# Strand pairing with a DUF3467 domain-containing protein

An arginine, flanked by a valine and a methionine, marked the strand of the DUF3467 domain-containing protein against which this 71-residue minibinder was modeled. All structures and binding outcomes here were computational estimates, and none was measured.

Target sequence: MSQSNPDQPNQPDQANAQTTIHISNTEAYRDGYANSVQVRMSVWDFQLVFGTMRQDSADAVTLQNFQGVYLSPQQAKALWNVLGNNLAQYEATFGQLTLEPQPPGKIQIIPIPQPGGPVN

Starting binder: GEEYVVRSRDPEEIKEAVRIILKLYGVNLDLDVDLERYLVVSIFFFARGRAIWINVTKEPDGSFTLRIRIR

Folding the sequences together gives this model.
Amino acid sequence: MSQSNPDQPNQPDQANAQTTIHISNTEAYRDGYANSVQVRMSVWDFQLVFGTMRQDSADAVTLQNFQGVYLSPQQAKALWNVLGNNLAQYEATFGQLTLEPQPPGKIQIIPIPQPGGPVN
Amino acid sequence: GEEYVVRSRDPEEIKEAVRIILKLYGVNLDLDVDLERYLVVSIFFFARGRAIWINVTKEPDGSFTLRIRIR
């Protein structure tokens, strides 16, 4: 009987253990443009929901969602780090991005989800 | 910039508040999401020359806190 040791099952770092990673797209892969991103957080996951603006009338714009993707909390954190690093490079090259016209004292930083927010 | 805070135990009142507030800025938004399902729902977009941020947090007591910030 070949050596089979319960204490040493097939070890992944033996000479014949390798992992090859292939990258491809599914047939359903499509590129999209989003000008709206929603983040929906549950205890289990983070859902990113991507949408586009659509003009309904002279006075109305509708945000129309076209794709949702669920991430584990760990995957969401990794995405946040990757985006942050890439945005830092972008800003170093092209100048600071302004999402909030903050420096005047009239604009407040709104607290993002805190235990003990306004009670009523 | 302007900030709005609304709190309610009824998620439909939160969705109506979003509609009413954004209409002041020429944006019709129907927040079609099951707010009971999530701890936090956040949306960011540009519309009508404004940066618009919307956050809905489900509080431990089961109420919802809506925060809207418009640049």

The binder's second strand initially paired with the backbone of target Val37, Val39 and Met41, while Val33, Tyr38 and Val41 of the binder gathered around target Arg40. Residues below are the binder's unless marked as the target's. Each step was compared with the parent sequence, the best design up to that point.

## 1. p.Arg37Ser and p.Val41Gly

I read p.Arg37Ser with p.Val41Gly as a large predicted loss for binding. No reliable placement emerged for the variant. Loop residue Arg37 had only grazed target Ser42 and Tyr70, whereas Val41 had rested against target Arg40. Glycine removed that side chain and favors strands poorly, a plausible cause, though neither mutation was tested alone.

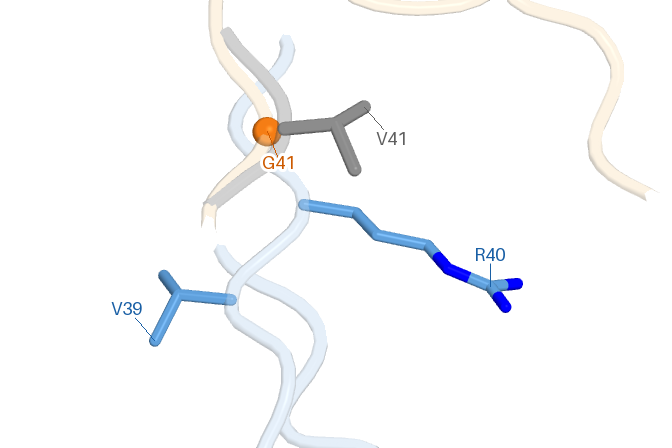
p.Val41Gly overlaid on the earlier pose near target Val39 and Arg40, with the old side chain gray, the new orange and target residues blue. Only one of the repeated predictions is pictured each time, with dashes for its possible hydrogen bonds; the text counts only contacts that most of the models share.

## 2. p.Phe45Gln and p.Arg67Asn

When p.Phe45Gln and p.Arg67Asn were modeled, the complex was about as stable as before. Phe45 had brushed target Asn35 and Ser36; glutamine hydrogen-bonded to the former's backbone and to Ser36, and touched target Leu63. The binder shifted and Asn28 changed partners, with no net benefit. Position 67 stayed off the interface.

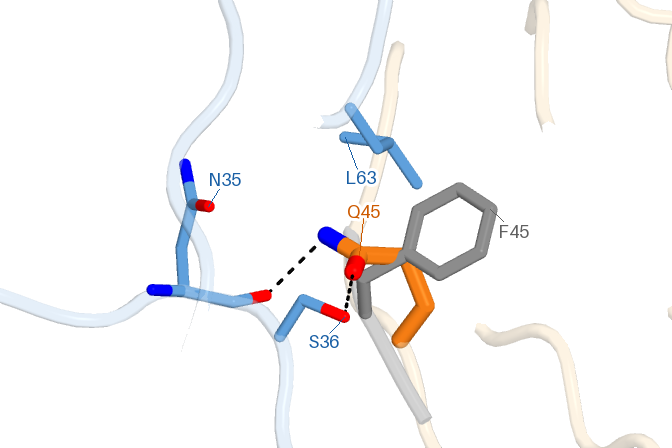
p.Phe45Gln beside target Asn35, Ser36 and Leu63.

## 3. p.Arg9Ile and p.Ser42Tyr

The p.Arg9Ile, p.Ser42Tyr form was predicted to perform on a par with the parent sequence. Position 9 made no lasting contact, and position 42 kept its backbone bond to target Val39. The binder moved, bringing its first strand against isoleucines in the target's tail, but Asn28 lost its bond to target Asp59.

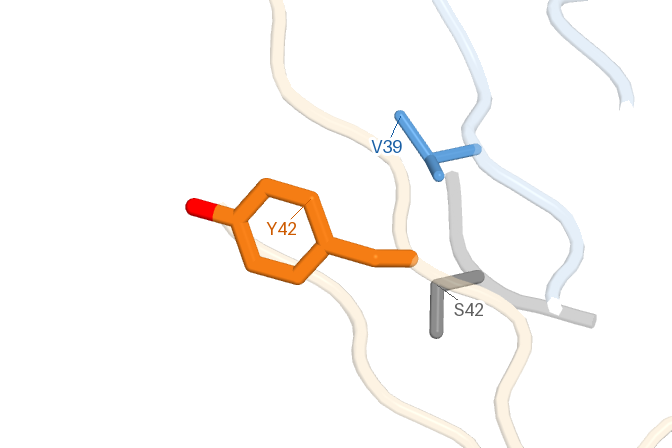
p.Ser42Tyr beside target Val39.

## 4. p.Arg7Asn and p.Arg71Leu

Predicted engagement of the target persisted essentially unchanged with p.Arg7Asn and p.Arg71Leu. Position 7 remained out of contact. The terminal leucine reached target Glu100, perhaps offsetting the hydrogen bonds lost from Asn28 to target Asp59 and from Tyr38 to target Gln47.

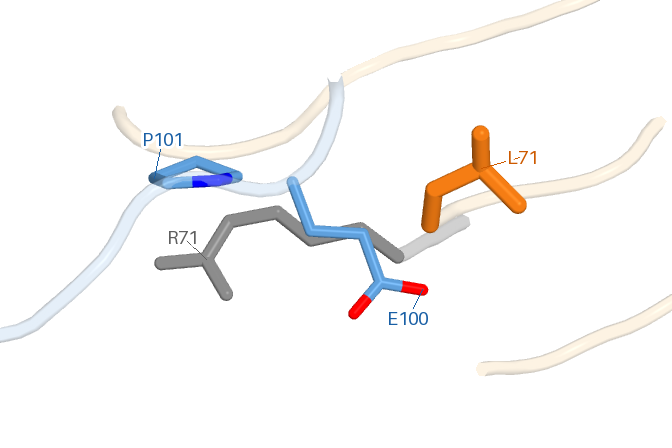
p.Arg71Leu near target Glu100 and Pro101.

## 5. p.Leu39Glu and p.Phe46Tyr

To my eye, p.Leu39Glu with p.Phe46Tyr was a predicted gain for binding. Glu39 preserved leucine's backbone pairing with target Met41 and its contacts with target Met41, Ser42 and Val43. At the strand's other end, Tyr46 still lay against target Leu99, but added a hydrogen bond to its backbone and contact with target Pro101. The hydroxyl offered a likely explanation, although its effect was not isolated. Both mutations were carried forward.

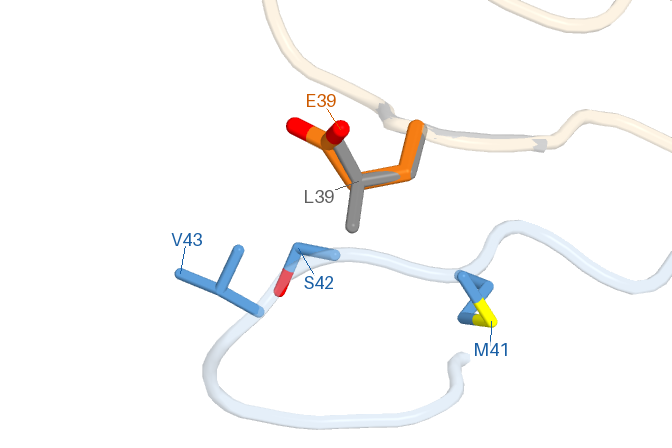
p.Leu39Glu beside target Met41, Ser42 and Val43.

## 6. p.Leu29Trp and p.Ser42His

Modeling p.Leu29Trp with p.Ser42His left the complex's stability largely unaffected. Tryptophan met target Leu63 just as leucine had, and histidine retained the backbone bond to target Val39. Neither larger side chain found a new partner.

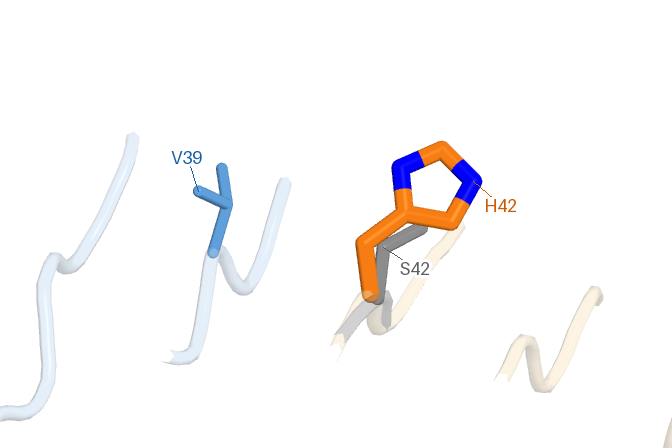
p.Ser42His near target Val39, with the old binder overlaid on the new pose.

## 7. p.Gly26Glu and p.Val33Gln

The p.Gly26Glu, p.Val33Gln form was expected to bind worse than the parent sequence. Gly26 had skimmed target Asp59 and Val61. Glutamate gained a backbone bond to that valine but pressed its negative charge close to the aspartate, which may have been costly. Gln33 kept valine's contact with target Arg40 and added a hydrogen bond to target Gln38, so the new bonds did not rescue the pair.

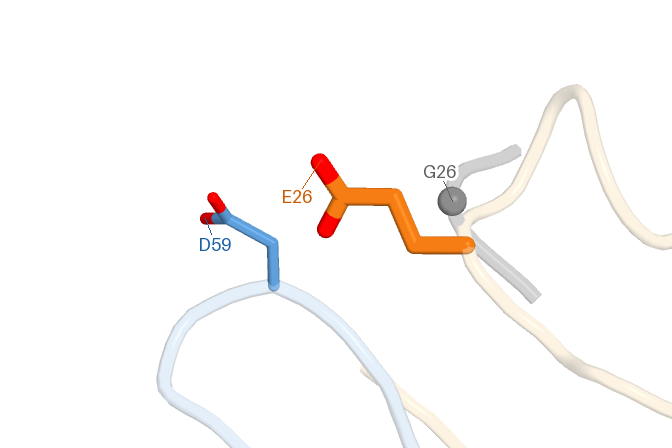
p.Gly26Glu beside target Asp59.

## 8. p.Val41Ile

With p.Val41Ile, predicted engagement of the target intensified. Isoleucine maintained contact with target Arg40 and extended to target Gln38. Its extra carbon probably covered more of their aliphatic stems while preserving the beta-branching that suits strands. Elsewhere, Val27 settled against target Val61, Asn28 paired with the backbone of target Leu63, and Arg37 bonded to target Ser42. The mutation joined the parent sequence.

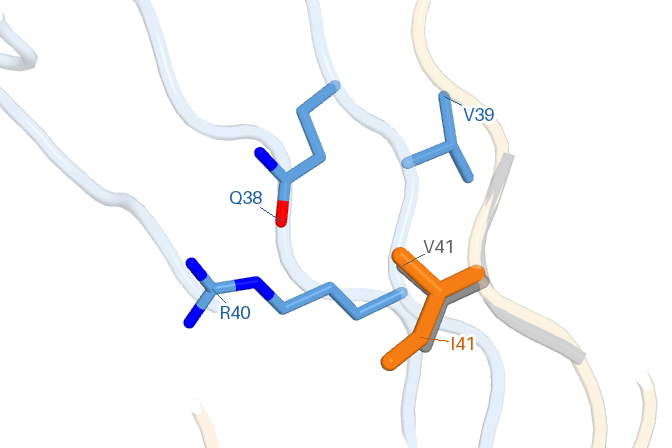
p.Val41Ile near target Gln38, Val39 and Arg40, with the old binder overlaid on the new pose.

## 9. p.Gly1Leu

As I see it, p.Gly1Leu was a non-event for predicted binding. Neither residue at the amino terminus held a persistent contact with the target.

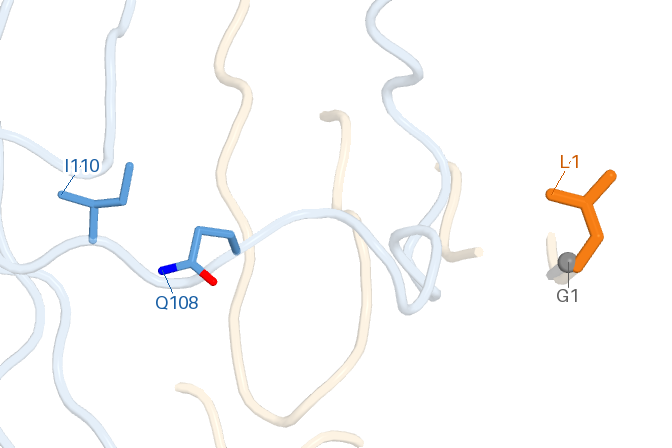
p.Gly1Leu shown with target Gln108 and Ile110.

## 10. p.Gly1Ile and p.Arg48Glu

When p.Gly1Ile and p.Arg48Glu were modeled, the complex was destabilized. Loop residue Arg48 had formed a salt bridge with target Asp59, bonded to its backbone and leaned on target Val61. Glutamate merely grazed target Gln55 and Val61. Because position 1 again made no lasting contact, reversing the charge near the aspartate was the likelier cause.

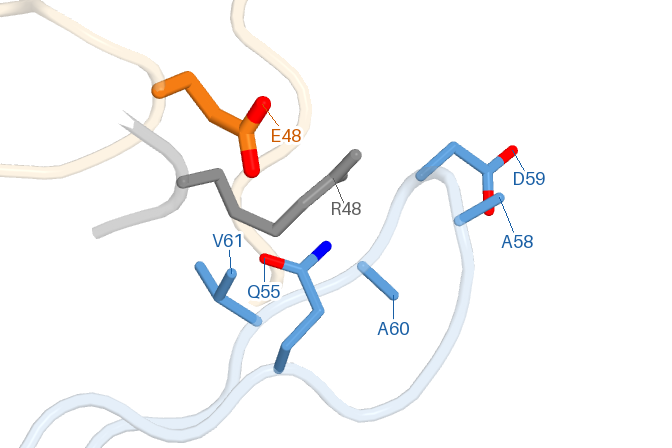
p.Arg48Glu near target Gln55, Asp59 and Val61.

## 11. p.Val5Ile

The p.Val5Ile form roughly matched the parent sequence in predicted binding. This first-strand position stayed outside the interface, leaving the added carbon no target surface to cover.

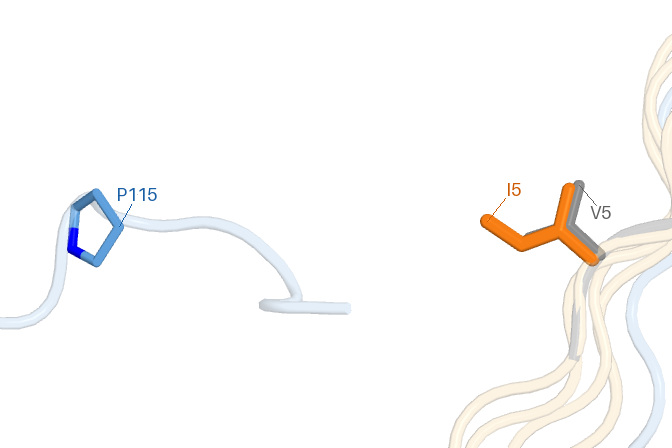
p.Val5Ile shown with target Pro115.

## 12. p.Gly26Asn and p.Ser42Asn

Computed engagement of the target waned with p.Gly26Asn and p.Ser42Asn. Both positions kept their backbone bonds, to target Val61 and Val39 respectively, and Asn26 added a hydrogen bond to the backbone of target Asp59. However, Ile41 lost contact with target Gln38. Since neutral asparagine at position 26 accompanied a loss just as glutamate had, the loop may prefer glycine's small size or flexibility; neither replacement was isolated.

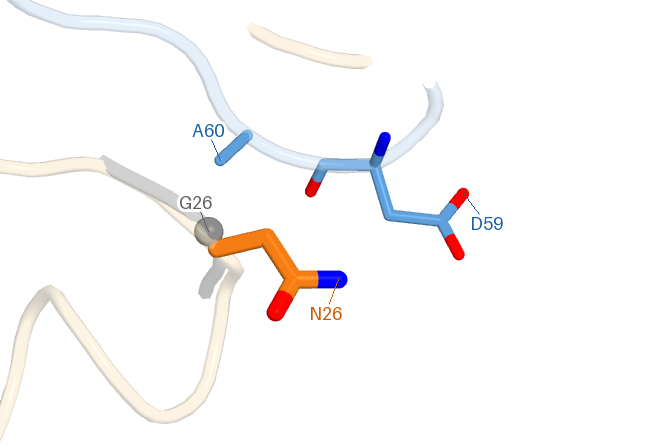
p.Gly26Asn beside target Asp59 and Ala60.

## 13. p.Asn28Gln and p.Ile41Ala

I counted p.Asn28Gln with p.Ile41Ala as a large predicted loss for binding. Asn28 had hydrogen-bonded to target Asp56 and Thr62 and paired with the backbone of target Val61 and Leu63; the longer glutamine kept only the Val61 bond. Alanine scarcely reached target Arg40 and gave up target Gln38. The binder shifted, and Gly26 and Val27 let go of target Val61. Either mutation could have driven the decline.

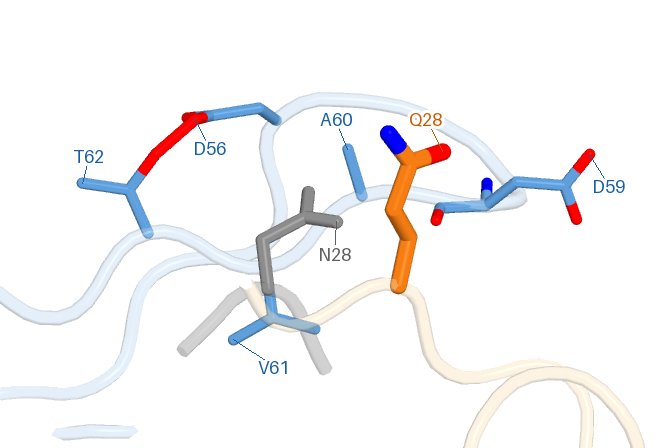
p.Asn28Gln near target Asp56, Val61 and Thr62.

## 14. p.Phe45Leu

Modeling p.Phe45Leu gave a less stable complex. By this stage Phe45 was seated against target Ser36, Met53 and Leu63. Leucine lost the methionine and only brushed the others, and a new contact between Trp53 and target Glu100 did not compensate. Leucine apparently lacked the reach for this patch. Glutamine had been tolerated in step 2, but in an earlier parent sequence and with hydrogen bonds that leucine cannot make.

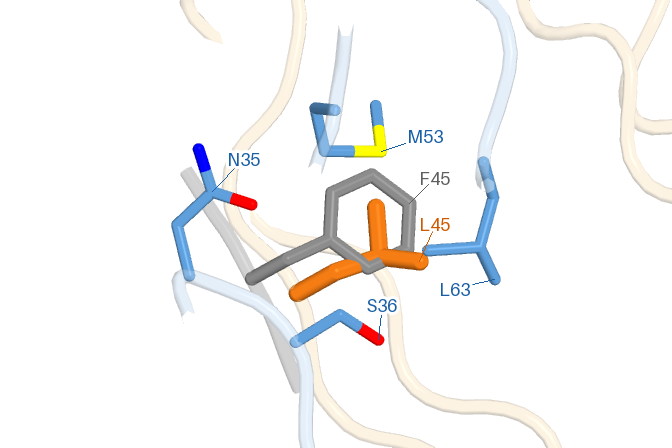
p.Phe45Leu near target Asn35, Ser36, Met53 and Leu63.

## 15. p.Leu31Phe and p.Ile41Ser

The p.Leu31Phe, p.Ile41Ser form was predicted to perform far worse than the parent sequence. Phe31 lost leucine's faint contact with target Gln38, and Ser41 made only glancing contact with target Val39 and Arg40. Asn28 also lost its bonds to target Asp56 and Thr62. Glycine, alanine and serine at position 41 had now each accompanied a large loss, suggesting a need for hydrophobic bulk, although each came with another mutation.

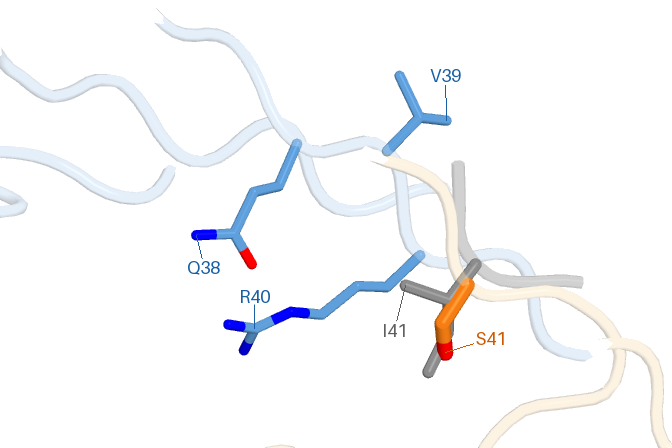
p.Ile41Ser near target Gln38, Val39 and Arg40.

## 16. p.Val40Tyr and p.Ile43Thr

Modeled engagement of the target strengthened with p.Val40Tyr and p.Ile43Thr. Tyr40 preserved valine's backbone pairing and contact with target Met41. Thr43 stayed against target Gln38 and added a hydrogen bond to it, while Arg37 lost its bond to target Ser42. Threonine plausibly suited the neighboring amide by combining a hydroxyl with beta-branching, but credit could not be divided. Both mutations were kept.

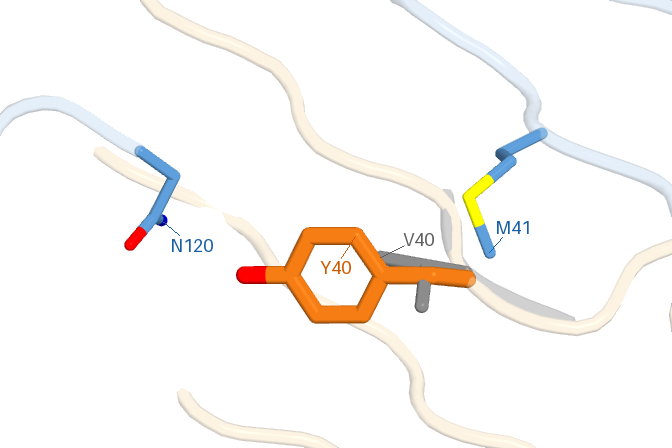
p.Val40Tyr near target Met41 and Asn120, with the old binder overlaid on the new pose.

## 17. p.Tyr38Asp

In my reading, p.Tyr38Asp was a predicted loss for binding. Just before the paired strand, Tyr38 had spanned target Arg40, Met41 and Ser42 and hydrogen-bonded to target Gln47. Aspartate lost that bond and hardly reached the rest, forming no salt bridge with the arginine. The ring's coverage seemed more valuable than an opposite charge, and renewed contact between Arg37 and target Ser42 did not make up for it.

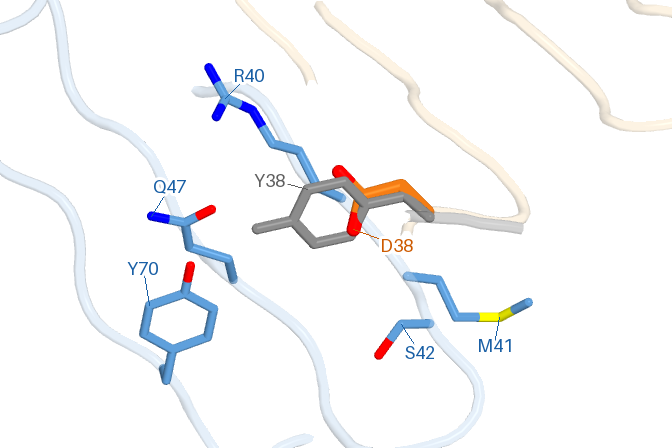
p.Tyr38Asp near target Arg40, Met41, Ser42 and Gln47.

## 18. p.Glu39Tyr

When p.Glu39Tyr was modeled, the complex was about equally stable. Tyrosine retained the backbone pairing with target Met41 and the contacts with target Met41, Ser42 and Val43, though Tyr40 slipped off the methionine's surface. Leucine, glutamate and tyrosine had all made the same contacts here, suggesting that the backbone mattered most.

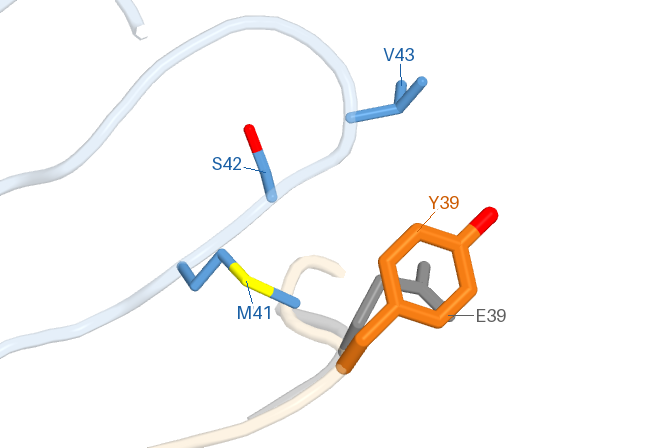
p.Glu39Tyr beside target Met41, Ser42 and Val43.

## 19. p.Ser42Phe and p.Arg71Gly

The p.Ser42Phe, p.Arg71Gly form fell below the parent sequence in predicted binding. Phe42 kept the backbone bond to target Val39, and position 71 traded a faint contact with target Pro101 for one with target Glu100. Gly1 even gained a backbone bond to target Gly105, and Arg69 a salt bridge with target Glu100. The contacts did not explain the loss.

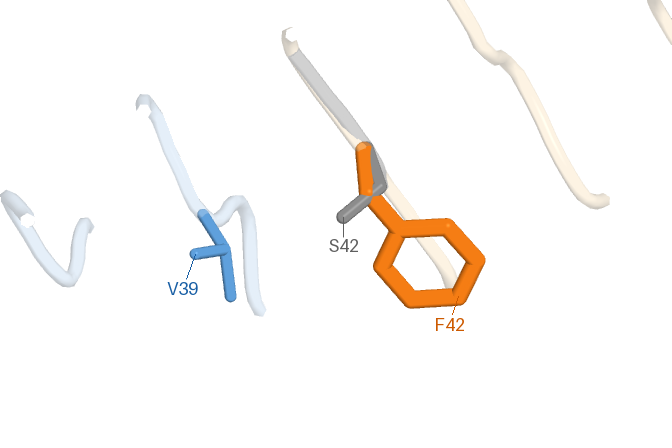
p.Ser42Phe near target Val39, with the old binder overlaid on the new pose.

## What the predictions favored

The best design came from step 16 and carried p.Leu39Glu, p.Val40Tyr, p.Val41Ile, p.Ile43Thr and p.Phe46Tyr. It was predicted to bind far better than the starting binder, with a confidently modeled interface.

Final binder: GEEYVVRSRDPEEIKEAVRIILKLYGVNLDLDVDLERYEYISTFFYARGRAIWINVTKEPDGSFTLRIRIR

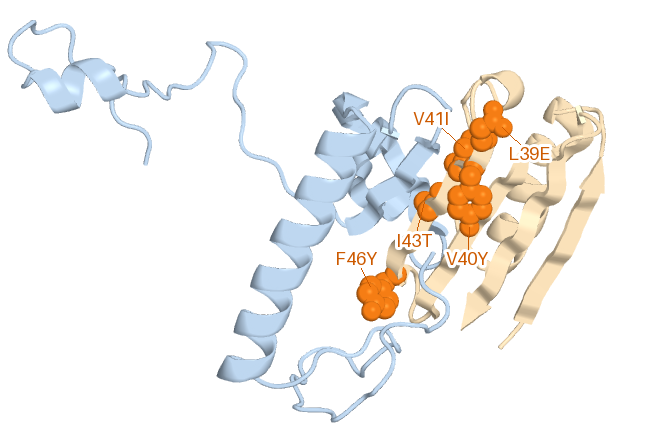
The final complex, with the target pale blue, the binder pale orange and side chains differing from the start as orange spheres.

The predictions favored a strand paired with target Val37, Val39 and Met41 through the backbone of positions 44, 42, 40 and 39. Along it, they preferred isoleucine at 41 against target Gln38 and Arg40, tyrosine at 38 reaching target Gln47, and phenylalanine at 45 against target Met53 and Leu63. Hydroxyls at Thr43 and Tyr46, bonding to target Gln38 and the backbone of target Leu99, were supported only in paired mutations, as was Tyr40. Position 39 was permissive, whereas replacing Ser42 never brought a predicted gain.

A second anchor lay along target Asp56 to Leu63, where the models favored a small Gly26, the short amide of Asn28 and a positive Arg48. They argued against acidic side chains near target Asp59, against shrinking positions 38 or 41, and against leucine at 45. Added bulk away from the interface offered no predicted benefit.